Side-chain recognition in a nanobody designed against a MoaD/ThiS family protein

The target was a MoaD/ThiS family protein from Caulobacterales.

Target sequence: MDERRRGRELAADLRPSAGNLLRRGGAPRMISVFVPSQLTAYTGGVTRVQAQGGTVGAVLDDLDRAYPGLKFRVIDEQDRVRRHMRLFVGQEETRDVRRSIAPGEELLIFGALSGG

Starting nanobody binder, numbered sequentially along the chain: QVQLQESGGGLVQAGGSLRLSCAASGRISDDYAIGWFRQAPGKEREFVATILLRYSFTYYTDSVKGRFTISRDNAKNTVYLQMNSLKPDDTAVYYCAARRLDGDGLGGADEYDYWGQGTQVTVSS

This is the structural model for those sequences.
Amino acid sequence: MDERRRGRELAADLRPSAGNLLRRGGAPRMISVFVPSQLTAYTGGVTRVQAQGGTVGAVLDDLDRAYPGLKFRVIDEQDRVRRHMRLFVGQEETRDVRRSIAPGEELLIFGALSGG
Amino acid sequence: QVQLQESGGGLVQAGGSLRLSCAASGRISDDYAIGWFRQAPGKEREFVATILLRYSFTYYTDSVKGRFTISRDNAKNTVYLQMNSLKPDDTAVYYCAARRLDGDGLGGADEYDYWGQGTQVTVSS
């Protein structure tokens, strides 16, 4: 009775019925996210993290679950990117949280440029 | 410790092109960003372009977008700035600089730890 990979068990259970309780099937696509230094207090000092999501907003939601408070440093309650924040998916800047993130793309979050 | 040396500057007519090189000696890893800055006489040093090596991410100040392209060579110890459609306002000493990618990402000059000595670019009208 050994069902570790198929999700059952021992104690309990891998019941398929729980909403999005467990991922079964193929592995989820993780998105690499660059976090600027002004936000690394939320990540324990880590500037490169992984998150799930198919859009900028979904990725920010996932980051907030892992690092509470991080999302609202980047977007406001109306889902607008804060004025001093710059977000890029690959090479394309976006301020629209509905922008999709394709497999292999990365989300980069920057604060305002310092003067030079 | 990283040492940087720029080359490729010179005199060129407006509309012309130059390719600057930033050769690094020492230990440049993908954990670095390389930036180009420029300083015209009497002005503060200003950001021109950066490449974040791990991501191959490039970013340009507005006045050079579409005209300048930053890239790196296959050996990863040299970064280039291809400058096309040059204008007299592009006249400056150009510096390359390096920093680790543990700061604010795009970063201004004060976040760069290693600097080259500069190469003069002069664009005549």

Every structure and every effect on binding described here came from computation, not from experiment.

The first round introduced Y55F+G107D into the binder. Y55, in CDR2, had rested against target F34, E106 and L108, while G107, in CDR3, had only grazed target L113. Predicted affinity improved greatly over the starting design, and the variant became the parent sequence. In a shifted pose, F55 kept the tyrosine's partners and added target S32, V33 and R48. D107 hydrogen-bonded to target S114 and the G115 backbone, and binder Y59 and L106 both gained contact with target L113. Removing the hydroxyl may have let the ring settle against the target's strands while aspartate secured its C-terminal tail, but the two contributions could not be separated.

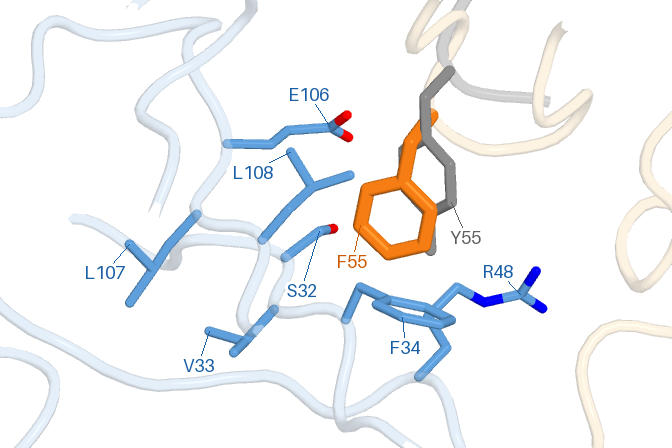
Y55F among target S32, V33, F34, R48, E106 and L108, with the old side chain gray, the new one orange and target residues blue. Throughout, dashed lines are the polar contacts of just the one model drawn; the text counts only contacts that most of the models share.

The second round tried D30E+F55Y+T58E+L106F. Binder D30, in CDR1, had brushed target R48, F55 had occupied the patch around target F34, T58 had hydrogen-bonded to target Q91, and L106 had lain against target F110 and L113. The computed verdict was a large loss against the parent sequence. The variant could not be placed on the target with confidence, so no contacts were available to explain the result or single out a substitution.

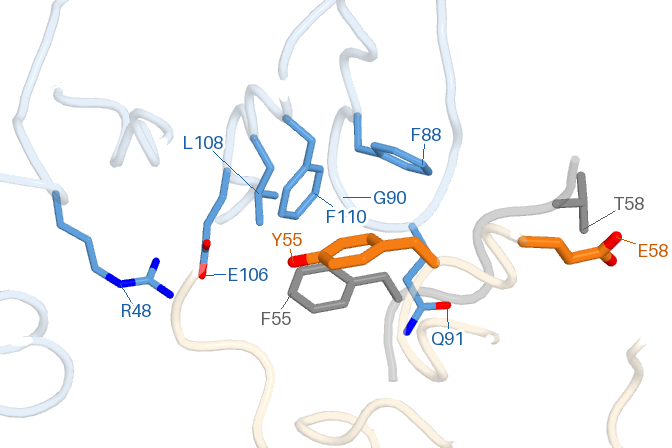
F55Y and T58E, shown with target R48, F88, Q91, E106 and L108.

The third round made G105S, at a CDR3 glycine that had lightly touched the target's tail from A112 to G115. Following this substitution, the target was predicted to be bound far worse than by the parent sequence. Serine made only glancing contacts, and the hydrogen bonds from binder L106 to target L113 and from binder D107 to target G115 disappeared. Glycine probably allowed a backbone shape that aligned these neighbors with the tail.

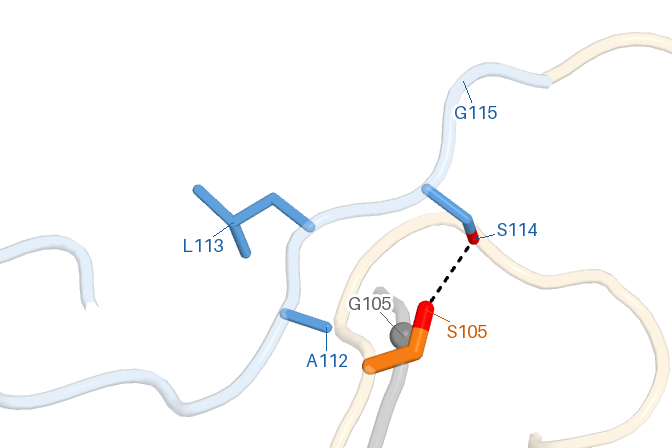
G105S beside target A112, L113, S114 and G115.

The fourth round made R54G in CDR2, where the binder's arginine had pressed against target R48. The binder bearing R54G outperformed the parent sequence in the prediction and replaced it. G54 formed a backbone hydrogen bond to R48. The substitution likely relieved repulsion between the positive charges and cleared the way to the binder's main chain.

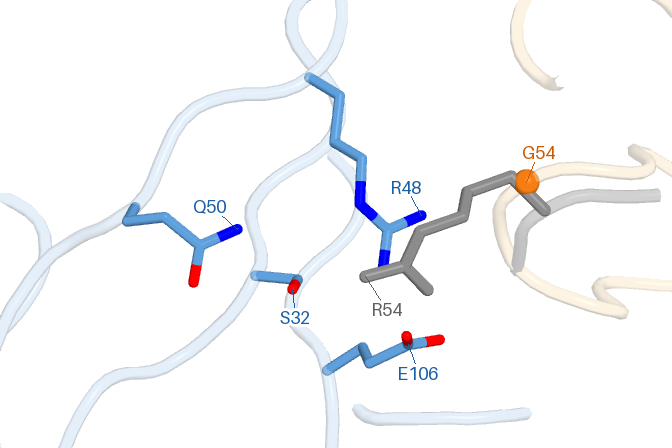
R54G with target S32, R48, Q50 and E106.

The fifth round tested L106P. The binder's leucine had met target L113 through both packing and a hydrogen bond between backbones. Predicted affinity fell far below that of the parent sequence. The pose shifted, and P106 lay against target F88 and F110 instead. Binder S56 gained hydrogen bonds to target Q91 and E106, but binder Y59, D104 and D107 lost their respective contacts with target L113, Q38 and S114. Proline is rigid and has no backbone NH, and in this sequence context it apparently disturbed the loop's hold on the tail.

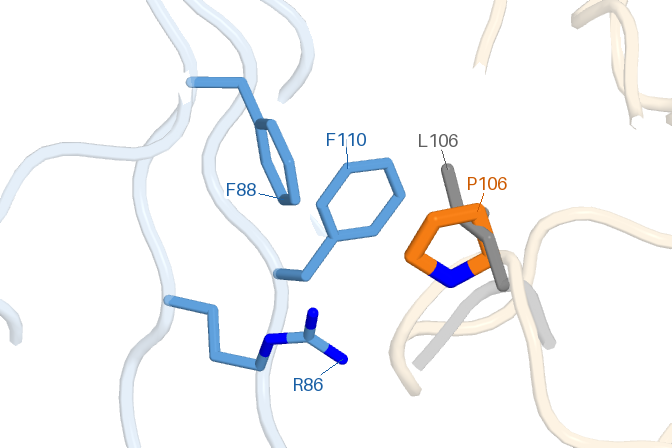
L106P near target R86, F88 and F110, with the old binder laid onto the new pose.

The sixth round made G103F, at a CDR3 glycine whose backbone had hydrogen-bonded to target S37. The computed verdict was a loss against the parent sequence. The new ring reached target F34 and F110, but the S37 bond vanished, as did the contacts of binder F57 with target Q91 and binder L101 with target F34. With the loop otherwise unchanged, the added packing seemed not to repay what it displaced.

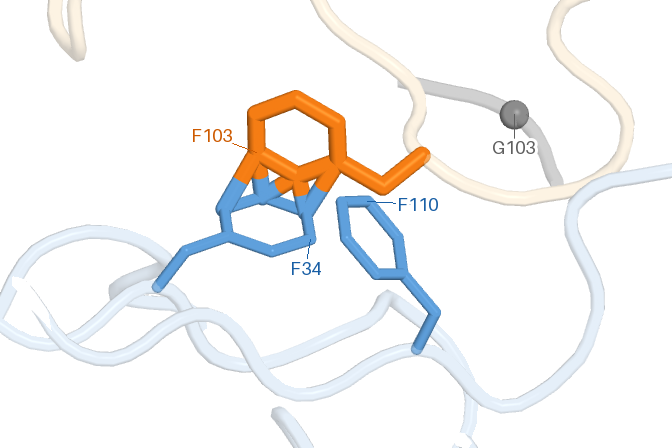
G103F against target F34 and F110, with the old binder laid onto the new pose.

The seventh round combined F55N+D104V. Binder F55 had covered the patch around target F34 and L108, and D104 had hydrogen-bonded to target Q38 and touched A112. Following these substitutions, the target was expected to be bound much more weakly than by the parent sequence. N55 only skimmed the patch, V104 touched Q38 without a hydrogen bond, and binder D107 lost its bond to target G115. The pair plausibly mismatched both sites, putting a small polar group where a ring had fitted and a hydrocarbon beside an amide.

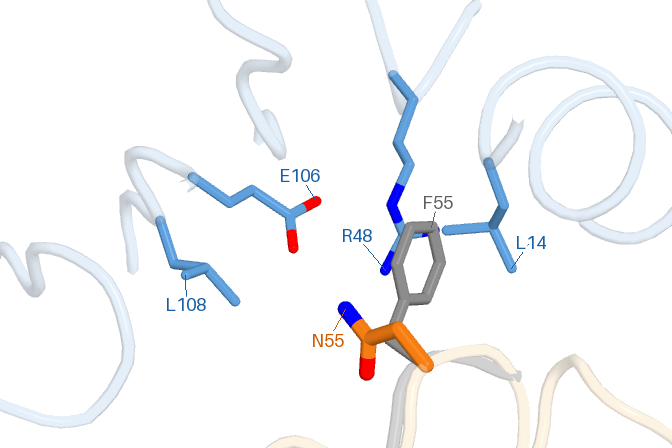
F55N near target R48, E106 and L108, with the old binder laid onto the new pose.

The eighth round introduced G54A+F55Y+Y59Q+G105I. Binder G54 had bonded to target R48, F55 had filled the adjoining patch, Y59 had leaned on target L113, and G105 had skirted the tail. This binder was predicted to underperform the parent sequence by a wide margin. A54 lost the R48 bond, Y55 missed target S32 and V33, and Q59 merely grazed target R86. I105 touched target A112, but binder L106 let go of L113, echoing G105S. Any of these disruptions could have contributed.

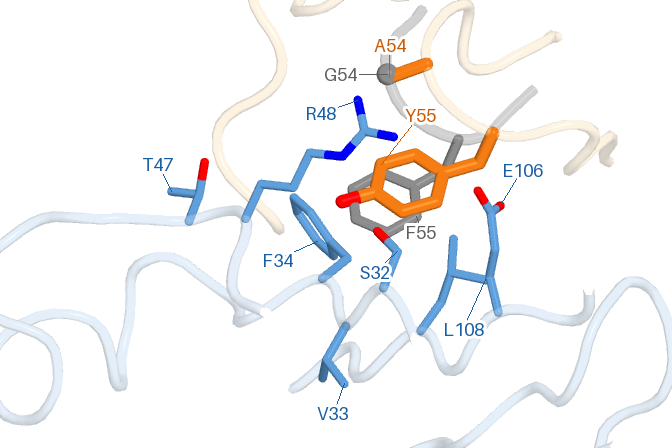
F55Y and G54A with target S32, V33, F34, R48, E106 and L108.

The ninth round combined R99A+G103F+D104N+L106P, all in CDR3. Binder R99 had made no lasting target contact, while G103, D104 and L106 had hydrogen-bonded to target S37, Q38 and L113, respectively. Predicted affinity improved over the parent sequence, and all four substitutions were carried forward. A99 also stayed off the target. F103 lay against target F34 while keeping a backbone bond to S37, N104 hydrogen-bonded to target S37, Q38 and G111, and P106 touched both target F110 and L113. G103F and L106P had each been unfavorable alone, so their value evidently depended on context. Asparagine, whose side chain can donate as well as accept hydrogen bonds, may have supported a loop shape that accommodated both, although neither D104N nor R99A was tested separately.

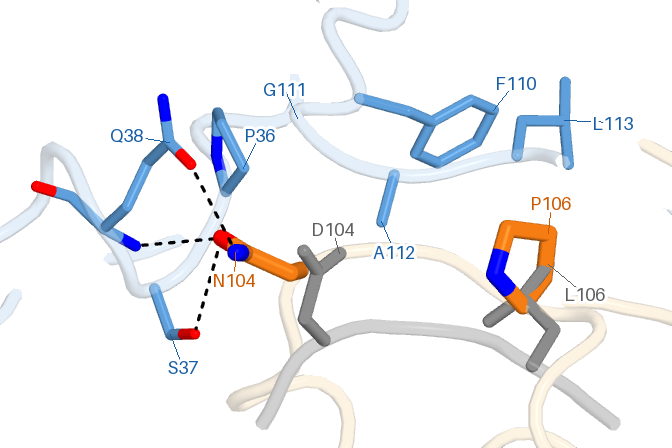
D104N and L106P with target S37, Q38, F110, G111 and L113.

The tenth round tried F55I+F57L+F103Y+N104H. Binder F55 and F103 had shared target F34, F57 had rested on target F88, L108 and F110, and N104 had linked target S37, Q38 and G111. The computed verdict was a large loss against the parent sequence. The pose moved, I55 covered less of its patch, and L57 lost F88. Y103 left F34 to bond with Q38 and G111, while H104 made only faint contact. A new salt bridge from binder D107 to target R86 apparently could not offset the reduced aromatic packing and the loss of asparagine's bonds.

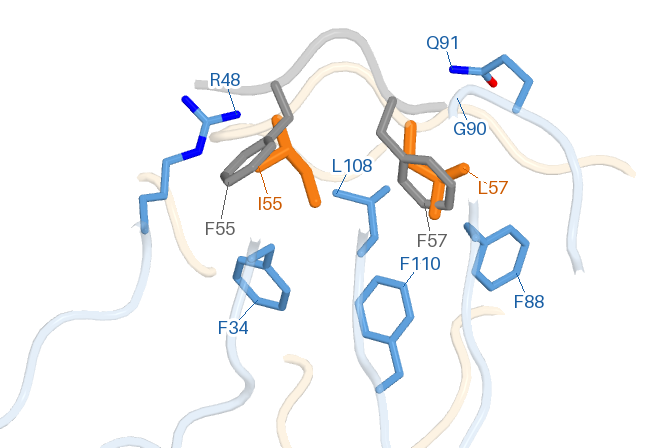
F55I and F57L with target F34, R48, F88, L108 and F110.

The eleventh round introduced F57H+N104F+G105M+D107E. Binder F57 had sat on the hydrophobic strand surface, N104 had bonded around target Q38, G105 had grazed target F110 and A112, and D107 had held target L113 and S114. Following these substitutions, modelled binding was far weaker than with the parent sequence. H57 kept the ring's partners and added a bond to the target G90 backbone. However, F104 touched only target L113, M105 and E107 lay toward target R86, and binder F103 lost target F34 and S37. The bulkier CDR3 residues probably pulled the loop out of register.

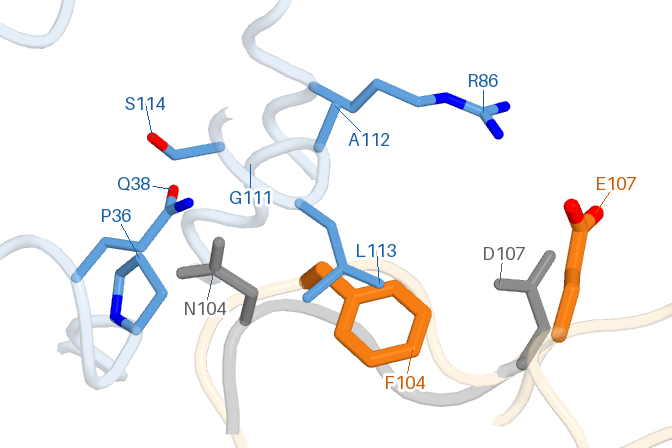
N104F and D107E with target Q38, R86, G111, L113 and S114.

The twelfth round paired S56T+F103L. Binder S56 had made a backbone hydrogen bond to target E106, and F103 had engaged target F34 and S37. The binder bearing this pair was predicted to perform like the parent sequence, which was retained. T56 added bonds to target Q91 and E106, while L103 touched target F34 and F110 and preserved the S37 bond. Position 103 thus seemed able to work with a nonaromatic hydrophobic residue, though opposing effects could have cancelled.

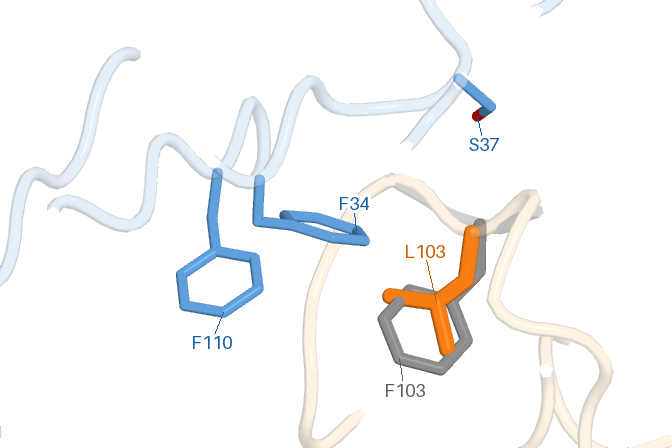
F103L with target F34, S37 and F110.

The thirteenth round tested S56Y+Y59L in CDR2. Binder S56 had bonded to target E106, and Y59 had spanned target F88 and L113. Predicted affinity diminished relative to the parent sequence. Y56 lost the bond and only brushed target Q91 and E106, while L59 kept F88 but not L113. Tyrosine was perhaps too bulky for the first site, and leucine too short for the second.

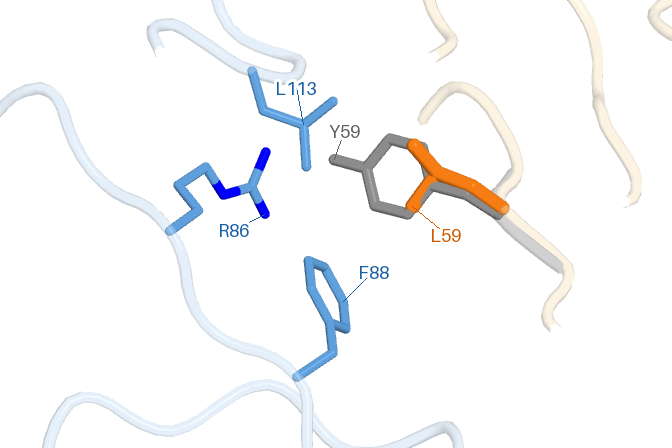
Y59L near target R86, F88 and L113.

The fourteenth round tried G54R+P106I. Binder G54 had bonded to target R48, and P106 had nestled against target F110 and L113. The computed verdict was a large loss against the parent sequence. R54 again brought positive charge up against R48, I106 kept only F110, and binder S56 and Y59 lost target E106 and L113, respectively. Renewed repulsion fitted the lesson of the fourth round, although the looser hold on L113 may also have mattered.

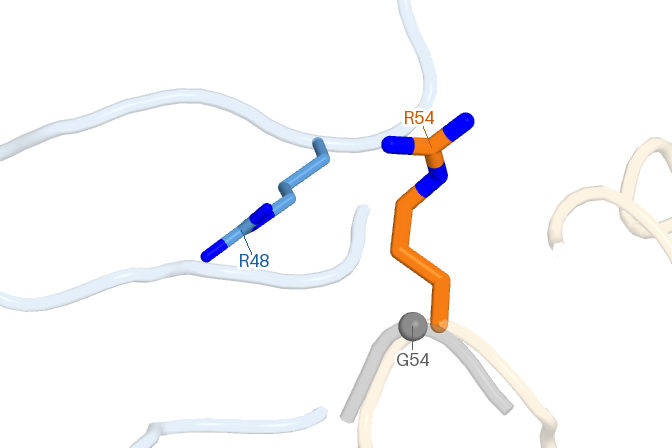
G54R beside target R48.

The fifteenth round made Y59V+P106M, replacing binder residues that had shared target L113 and touched target F88 and F110, respectively. Following these substitutions, the target was predicted to be bound far worse than by the parent sequence. V59 had no persistent contact, and M106 lay against F88 and F110 without reaching L113. Binder D107 traded its bond to target S114 for a salt bridge with R86. Release of the tail again seemed to outweigh contacts gained elsewhere.

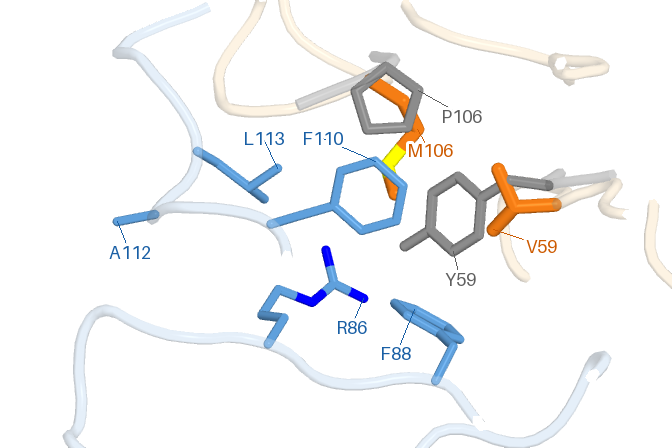
P106M and Y59V with target R86, F88, F110 and L113.

The sixteenth round paired F57M+T58S. Binder F57 had covered target F88, L108 and F110, and T58 had bonded to target Q91 through both backbone and side chain. This binder underperformed the parent sequence in the prediction. M57 kept the same partners and binder S56 gained a bond to Q91, but S58 retained only its backbone bond. The missing side-chain bond, or a flexible chain fitting less snugly than a ring, could have accounted for the decline.

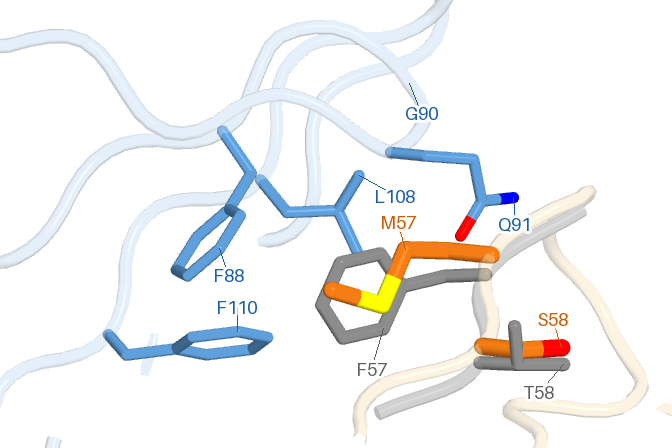
F57M and T58S with target F88, Q91, L108 and F110.

The best design overall was therefore that of the ninth round, carrying R54G+Y55F+R99A+G103F+D104N+L106P+G107D. It had a confidently modelled interface and was predicted to bind far better than the starting nanobody.

Final sequence: QVQLQESGGGLVQAGGSLRLSCAASGRISDDYAIGWFRQAPGKEREFVATILLGFSFTYYTDSVKGRFTISRDNAKNTVYLQMNSLKPDDTAVYYCAAARLDFNGPDGADEYDYWGQGTQVTVSS

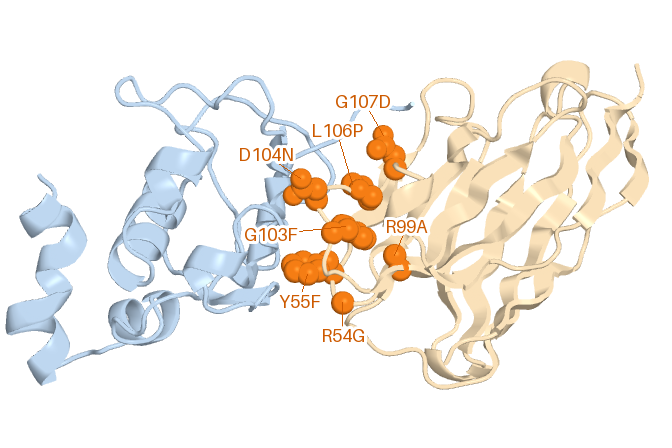
The whole final complex, with the target pale blue, the binder pale orange and side chains that differ from the start as orange spheres.

The predictions favored a binder that covered the target's hydrophobic strands while holding its loops with hydrogen bonds. In CDR2, that meant aromatic rings at 55, against target F34 and L108, at 57, against target F88, L108 and F110, and at 59, bridging target F88 and L113. Around them, binder L52 touched target F110, glycine at 54 offered its backbone to target R48, and small hydroxyl-bearing residues at 56 and 58 met target E106 and Q91.

In CDR3, the predictions favored a cooperating set: phenylalanine or possibly leucine at 103 against target F34, asparagine at 104 for target S37, Q38 and G111, glycine at 105, proline at 106 against target F110 and L113, and aspartate at 107 for target S114. They disfavored positive charge facing target R48, a side chain at binder position 105, and adding F103 or P106 alone to the original loop. Variants that shrank the CDR2 rings or loosened the hold on the target's tail also fared worse, even when they gained a salt bridge, although many such changes were seen only in combination.